# Shaping a minibinder for an IS110-like transposase domain

How can a small helical protein grip a surface where oily side chains, aromatic rings, charged lysines and exposed backbone lie side by side? Covering nonpolar atoms is favorable, but polar atoms that lose their water need new partners. The target posing this problem is a transposase IS110-like N-terminal domain-containing protein from an unclassified Spirosoma.

Target sequence: MDIRYFIGVDVSKATLDWAVFDGKTIVLQAQSVNSPAAIRATVKLMKALPGFTVIESVGCLEHTGIYCAHLLSSLYKLKLPIWLESSLQIKKAGGLQRGKSDTIDAIRIAQYAFRFRDKMCLWHPPRPILQY

Starting binder, 78 residues: SREELIRGFLEMLEENREYLSDDQYQQLREQVQDPDFLREFRAYAALQPRDYDSPEWWDRLRKDALTALVVEMLLREQ

Modelled complex:
């Protein structure tokens, strides 16, 4: 899978920090409220990037628990590939270092996704545990 | 034990209460106490290759399962 845009998202309770890396530079940085509407609006901004398509993009985030749920469900509905990475895996890769702001962390996540793109594992919604 | 698993899930729900609507919170409280859910969670945990007795390992598995429930609920609502 050839990925053109590596989208790092640092997820917090109330806000999301976004960074889009094209393999050479950070071409977009944004902060949004952690809500479905704000997530859709932020992805809409990315559609103005040169040659942007969802199938050649990946949204990478560290699994921080429930606060990821709006992002996961919204990106899934937008058909943007999702790379949900465990905190342990990112730590093993020498990934996130303690920075001074969430924006810096989003950049590091985007660069991590580029650096380790050959190890990408796409996330999909699990089967409902109690579906009936 | 079942009681300990349920307590862990309920504590995690309460820590994240502000993220959930009242209706979502009530649905999740019911779901984490469901015997079928707990049985499936135990089966999932038994297949994991890490330190089974580590508190951090259990917290991670509960976090995974609870997040999956929330995503499924949100996808049904949208």
């Amino acid at each position: 899978m050839d990925i053109r845009y590596f989208i790092g998202v640092d997820v917090s309770k109330a806000t999301l920090d976004w960074a889009v890396f094209d393999g050479k530079t950070i071409v977009l940085q944004a902060q949004s409220v952690n809500s479905p509407a704000a997530i859709r609006a932020t992805v809409k901004l990315m559609k103005a990037l040169p040659g942007f398509t969802v199938i050649e993009s990946v949204g990478c985030l560290e699994h921080t628990g429930i606060y990821c749920a709006h992002l996961l469900s919204s990106l899934y509905k937008l058909k943007l590939p999702i790379w949900l990475e465990s905190s342990l895996q990112i730590k093993k890769a020498g990934g996130l270092q303690r920075g001074k702001s969430d924006t810096i962390d989003a950049i590091r996540i985007a660069q991590y996704a580029f650096r380790f793109r050959d190890k990408m594992c796409l996330w999909h919604p699990p089967r409902p545990i109690l579906q009936y | 034990s079942r009681e300990e698993l349920i307590r862990g899930f309920l504590e995690m729900l309460e820590e994240n209460r502000e993220y959930l609507s009242d209706d979502q919170y009530q649905q999740l409280r019911e779901q984490v106490q469901d015997p079928d859910f707990l049985r499936e969670f135990r089966a999932y945990a038994a297949l994991q290759p890490r330190d089974y007795d580590s508190p951090e390992w259990w917290d991670r598995l509960r976090k995974d399962a609870l997040t999956a429930l929330v995503v499924e609920m949100l996808l049904r609502e949208q």

Every structure and binding outcome here is computed, not measured. Each variant is made from the working design, the best binder so far, and compared with it.

## 1. L13→I/E40→F

What does L13→I/E40→F do to the starting binder?

Prediction: The pair is predicted to be harmless and is not kept. Binder position 13, in helix 1, has no steady target contact before or after. In helix 3, phenylalanine rests against target I129 just as E40 does, while binder V70 loses touch with target I66.

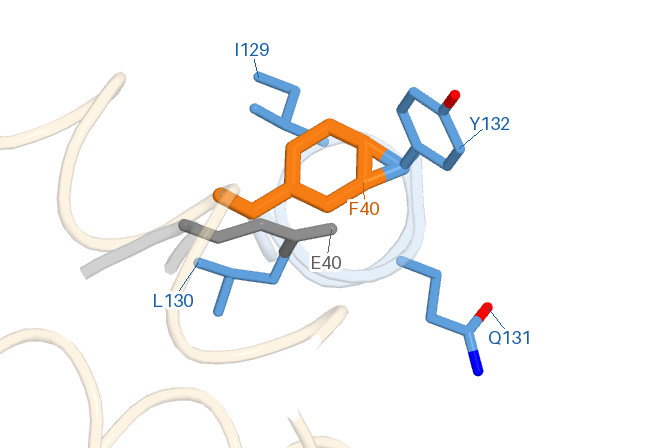
E40→F near target I129, L130 and Y132, with the old side chain gray, the new one orange and target residues blue. Here and below, any dashes link polar atoms that lie close in one sampled model; the text follows the consensus of the predictions, so the two can differ.

## 2. E40→F/T67→Q

How does E40→F/T67→Q fare?

Prediction: It is predicted to impair binding severely. In helix 4, binder T67 fits against target H63 and G65 and hydrogen-bonds to the backbone of G65 and I66. The variant cannot be placed reliably. Since variant 1 tolerates F40, the likelier cause is glutamine, which may be too long for so close a fit.

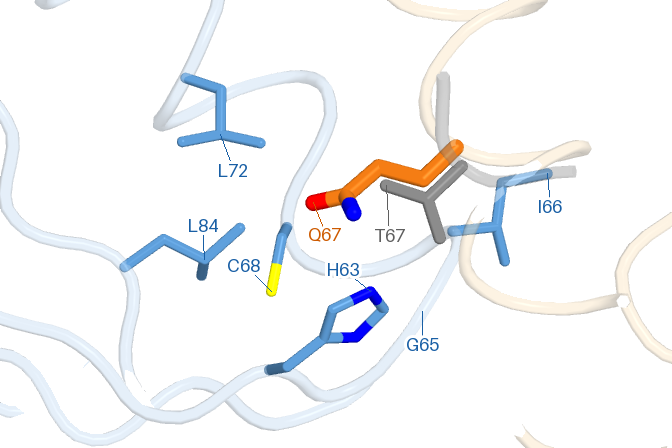
T67→Q with target H63, G65 and I66.

## 3. L66→S/L74→G

What follows from L66→S/L74→G, both in helix 4?

Prediction: A large loss of binding is predicted. Binder L66 covers target I66, and L74 lies against target A69 and H70. No dependable pose emerges without them. Both mutations remove nonpolar surface, and glycine may also loosen the helix.

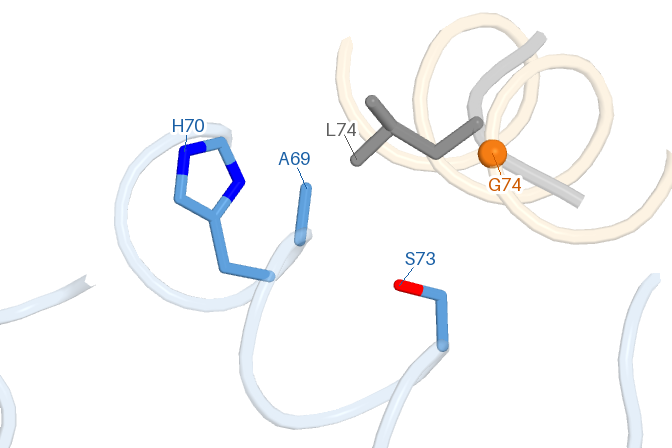
L74→G with target A69, H70 and S73.

## 4. L66→E/L74→A

What about L66→E/L74→A at the same positions?

Prediction: This pair is also predicted to be very harmful, and its placement is uncertain. Alanine favors helices, so glycine's flexibility cannot explain both results. Lost leucine packing against target I66, A69 and H70 plausibly can, though neither position is tested alone.

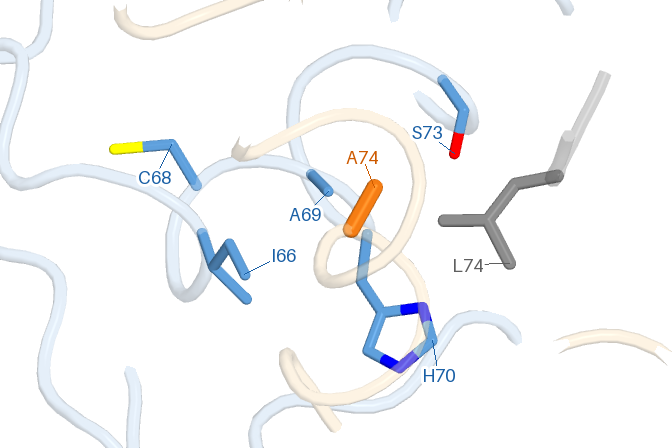
L74→A, laid onto the earlier design's pose, with target A69, H70 and S73.

## 5. D34→Y/L75→T

How does the binder respond to D34→Y/L75→T?

Prediction: The mutations are predicted to impair binding. Binder D34 sits in a loop without steady target contact, whereas L75 in helix 4 nestles among target S73, Y76, K77 and P125. The variant's pose is unreliable, but the old contacts make the shorter, more polar threonine the main suspect.

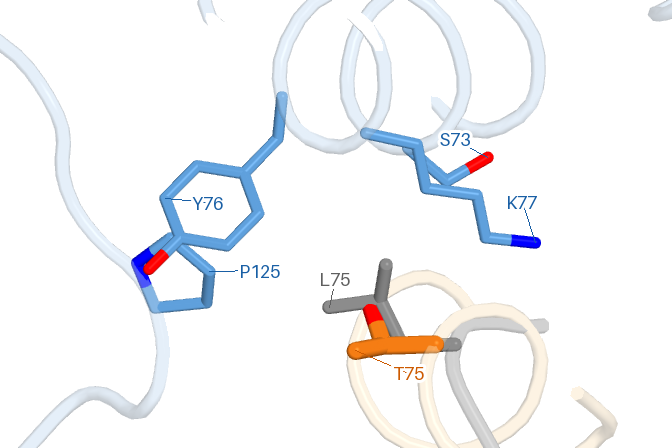
L75→T with target S73, Y76, K77 and P125.

## 6. D36→M/K63→Q

What is the effect of D36→M/K63→Q?

Prediction: Modelled binding is about the same, so the working design stands. Neither residue at binder position 36, in helix 3, steadily engages the target. In helix 4, glutamine keeps K63's contact with target G65 but drops its hydrogen bond to the target H63 backbone, suggesting that bond is dispensable.

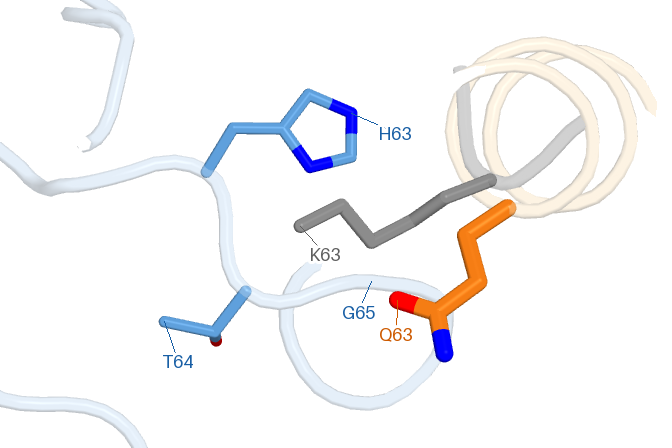
K63→Q with target H63, T64 and G65.

## 7. K63→N/E72→L

How does K63→N/E72→L, in helix 4, compare?

Prediction: It is predicted to be harmless and is not adopted. Binder N63 only grazes target H63, G65 and I66, giving up lysine's firmer contacts. Binder E72 brushes target P126 and R127, while leucine settles against L130. A loss and a gain may cancel, or both may matter little.

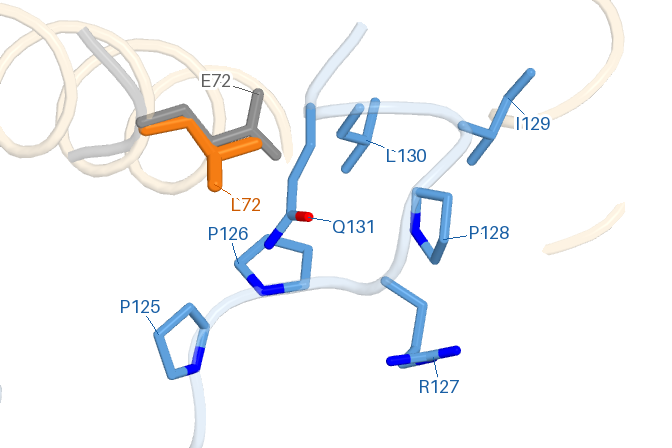
E72→L with target P126, R127 and L130.

## 8. E15→D

What happens with E15→D in helix 1?

Prediction: Predicted binding is essentially unchanged, and E15 stays. The glutamate only skims target Y67, and the shorter aspartate makes no lasting contact, so there seems little to lose.

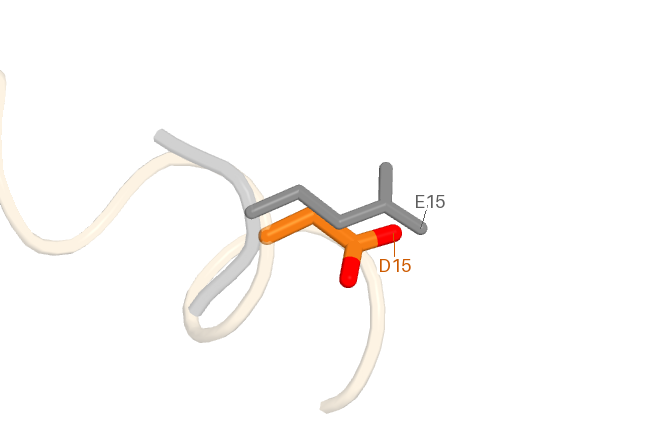
E15→D, with no target residue close enough to be drawn.

## 9. E15→K

What does reversing the charge with E15→K do?

Prediction: This too is predicted to be harmless and is not kept. Lysine gives up the faint touch on target Y67 and finds no steady partner. Charge at binder position 15 appears unimportant.

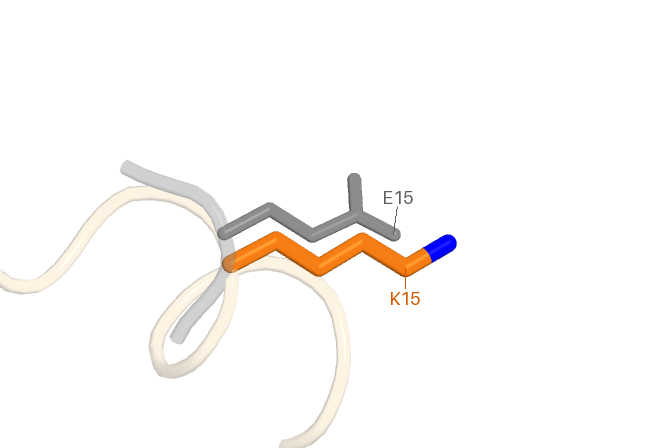
E15→K, with no target residue near enough to show.

## 10. T67→S

How does T67→S affect the interface?

Prediction: The mutation is predicted to be harmful. Serine retains the hydroxyl group, yet no trustworthy pose results. Threonine's extra methyl probably helps it fit against target H63 and G65 and holds it in position to hydrogen-bond with the backbone of G65 and I66.

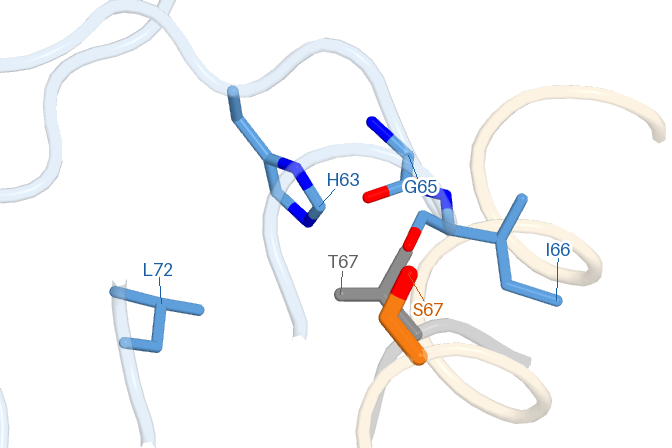
T67→S with target H63, G65, I66 and L72.

## 11. L75→E

What comes of L75→E?

Prediction: It is predicted to impair binding, leaving the new contacts uncertain. Binder L75 covers target S73, Y76, K77 and P125. Glutamate could in principle pair with K77, but this result, like variant 5, suggests that the patch prefers a sizeable nonpolar side chain.

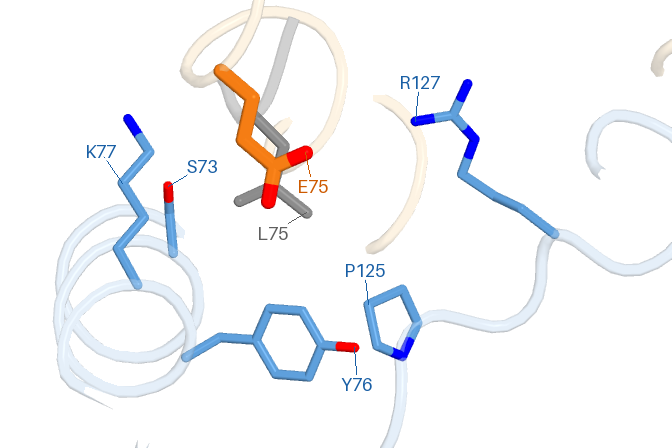
L75→E with target S73, Y76, K77 and P125.

## 12. N16→W/K63→T

Where does N16→W/K63→T lead?

Prediction: The pair is predicted to be harmful. In helix 1, binder N16 touches target I66 and Y67 and hydrogen-bonds to Y67; tryptophan keeps only I66. Binder T63 scarcely reaches target G65. The pose shifts, and binder Y19 and T67 lose hydrogen bonds to the target backbone at I66 and G65, respectively. Tryptophan's bulk may be responsible, though it is not tested alone.

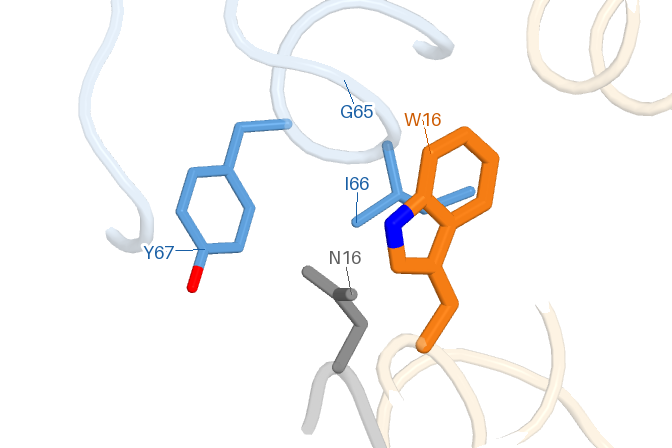
N16→W with target G65, I66 and Y67.

## 13. Y19→F/D36→R

What results from Y19→F/D36→R?

Prediction: The pair is predicted to improve binding and enters the working design. In helix 1, binder F19 preserves tyrosine's packing against target I66, Y67 and H70 without its hydrogen bonds to their backbone. Binder R36 reaches target Y132, whereas aspartate has no steady partner. The hydroxyl may not repay the cost of burial, and arginine can lie well against aromatic rings, but either mutation could supply the gain.

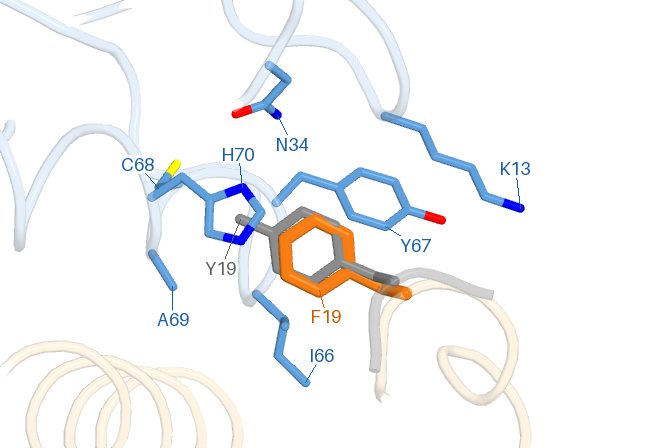
Y19→F with target I66, Y67 and H70.

## 14. N16→K/F19→Y

How does N16→K/F19→Y fare?

Prediction: It is predicted to impair binding and is set aside. Binder K16 touches target Y67 as well as the I66 that N16 contacts. The restored Y19 keeps Y67 but leaves I66 and H70 for target K13, hydrogen-bonding to its backbone. The ring's displacement may explain the loss, although the new lysine could contribute.

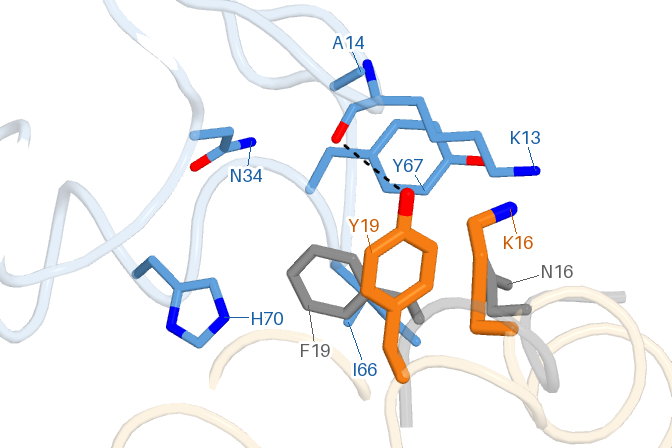
F19→Y and N16→K with target K13, I66, Y67 and H70.

## 15. D64→E/E72→L

What does D64→E/E72→L do in helix 4?

Prediction: It is predicted to be helpful, and both mutations carry forward. Binder position 64 trades a hydrogen bond to target H63 for packing against it. Position 72 moves from target L130 to P126, whose nonpolar ring should suit leucine, and binder T67 gains packing with target I66. E72→L brings no net gain in variant 7, so the benefit may depend on E64 or the other differences between these designs.

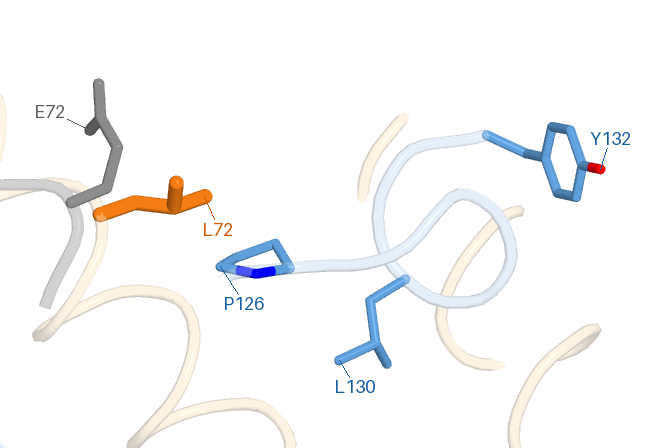
E72→L with target P126, L130 and Y132.

## 16. E40→W

What is the effect of E40→W?

Prediction: The mutation is predicted to improve binding and joins the working design. Binder E40 now only brushes target I129, while tryptophan covers both P126 and I129. Binder R36 also regains contact with target Y132. The broad ring probably bridges this nonpolar loop better than the phenylalanine of variant 1, which reaches only I129, albeit in a different background.

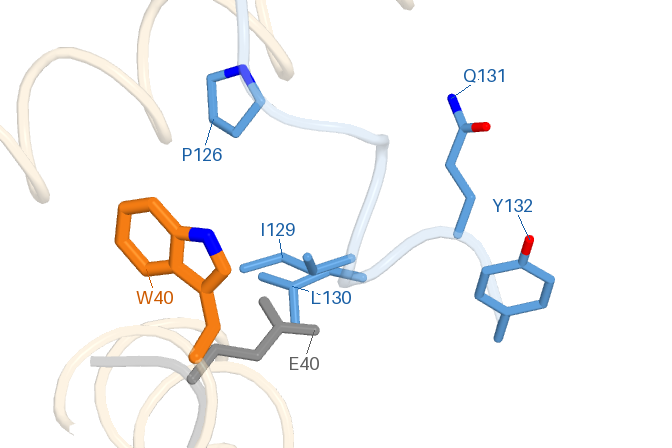
E40→W with target P126, I129 and Y132.

## 17. K63→Q

What does K63→Q do on its own?

Prediction: It is predicted to be harmless, and K63 stays. Both side chains lean against target G65, so the positive charge seems unnecessary.

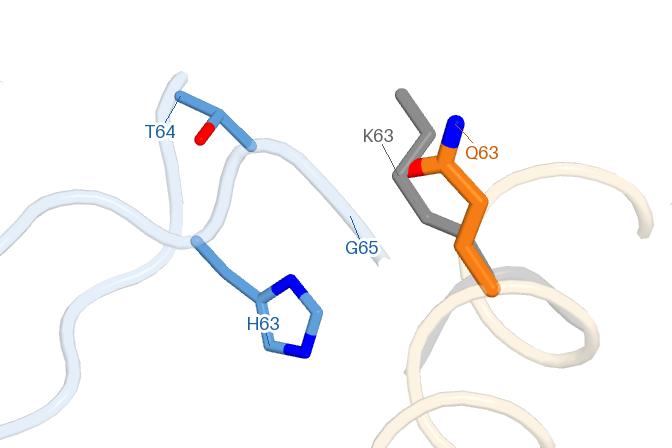
K63→Q beside target H63, T64 and G65.

## What this target wants

The best design overall is variant 16, which carries Y19→F/D36→R/E40→W/D64→E/E72→L and is predicted to bind far better than the start.

Final sequence: SREELIRGFLEMLEENREFLSDDQYQQLREQVQDPRFLRWFRAYAALQPRDYDSPEWWDRLRKEALTALVVLMLLREQ

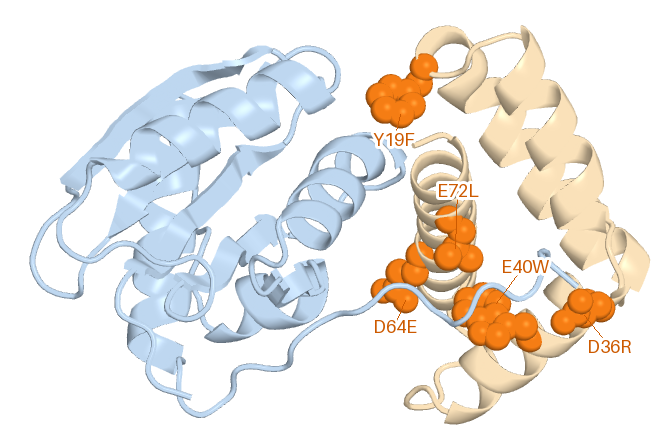
The whole final complex, with the target pale blue, the binder pale orange and side chains that differ from the start as orange spheres.

The predictions favor a largely nonpolar face on binder helix 4, with L66, V70, V71, L74 and L75 covering the target from I66 to K77, although the valines are never varied. They also favor threonine at binder position 67, where a small, branched side chain hydrogen-bonds to the target backbone.

Around this core, they favor aromatic rings: binder F19 against target I66, Y67 and H70, and W40 across target P126 and I129. Only W40 shows its benefit alone; F19 comes paired with R36, and E64 with L72. Binder position 15 tolerates either charge, and position 63 accepts glutamine.

The predictions argue against shrinking or lengthening binder T67, replacing L66 and L74 together with small or polar residues, and making position 75 polar. They also suggest caution with larger residues at position 16.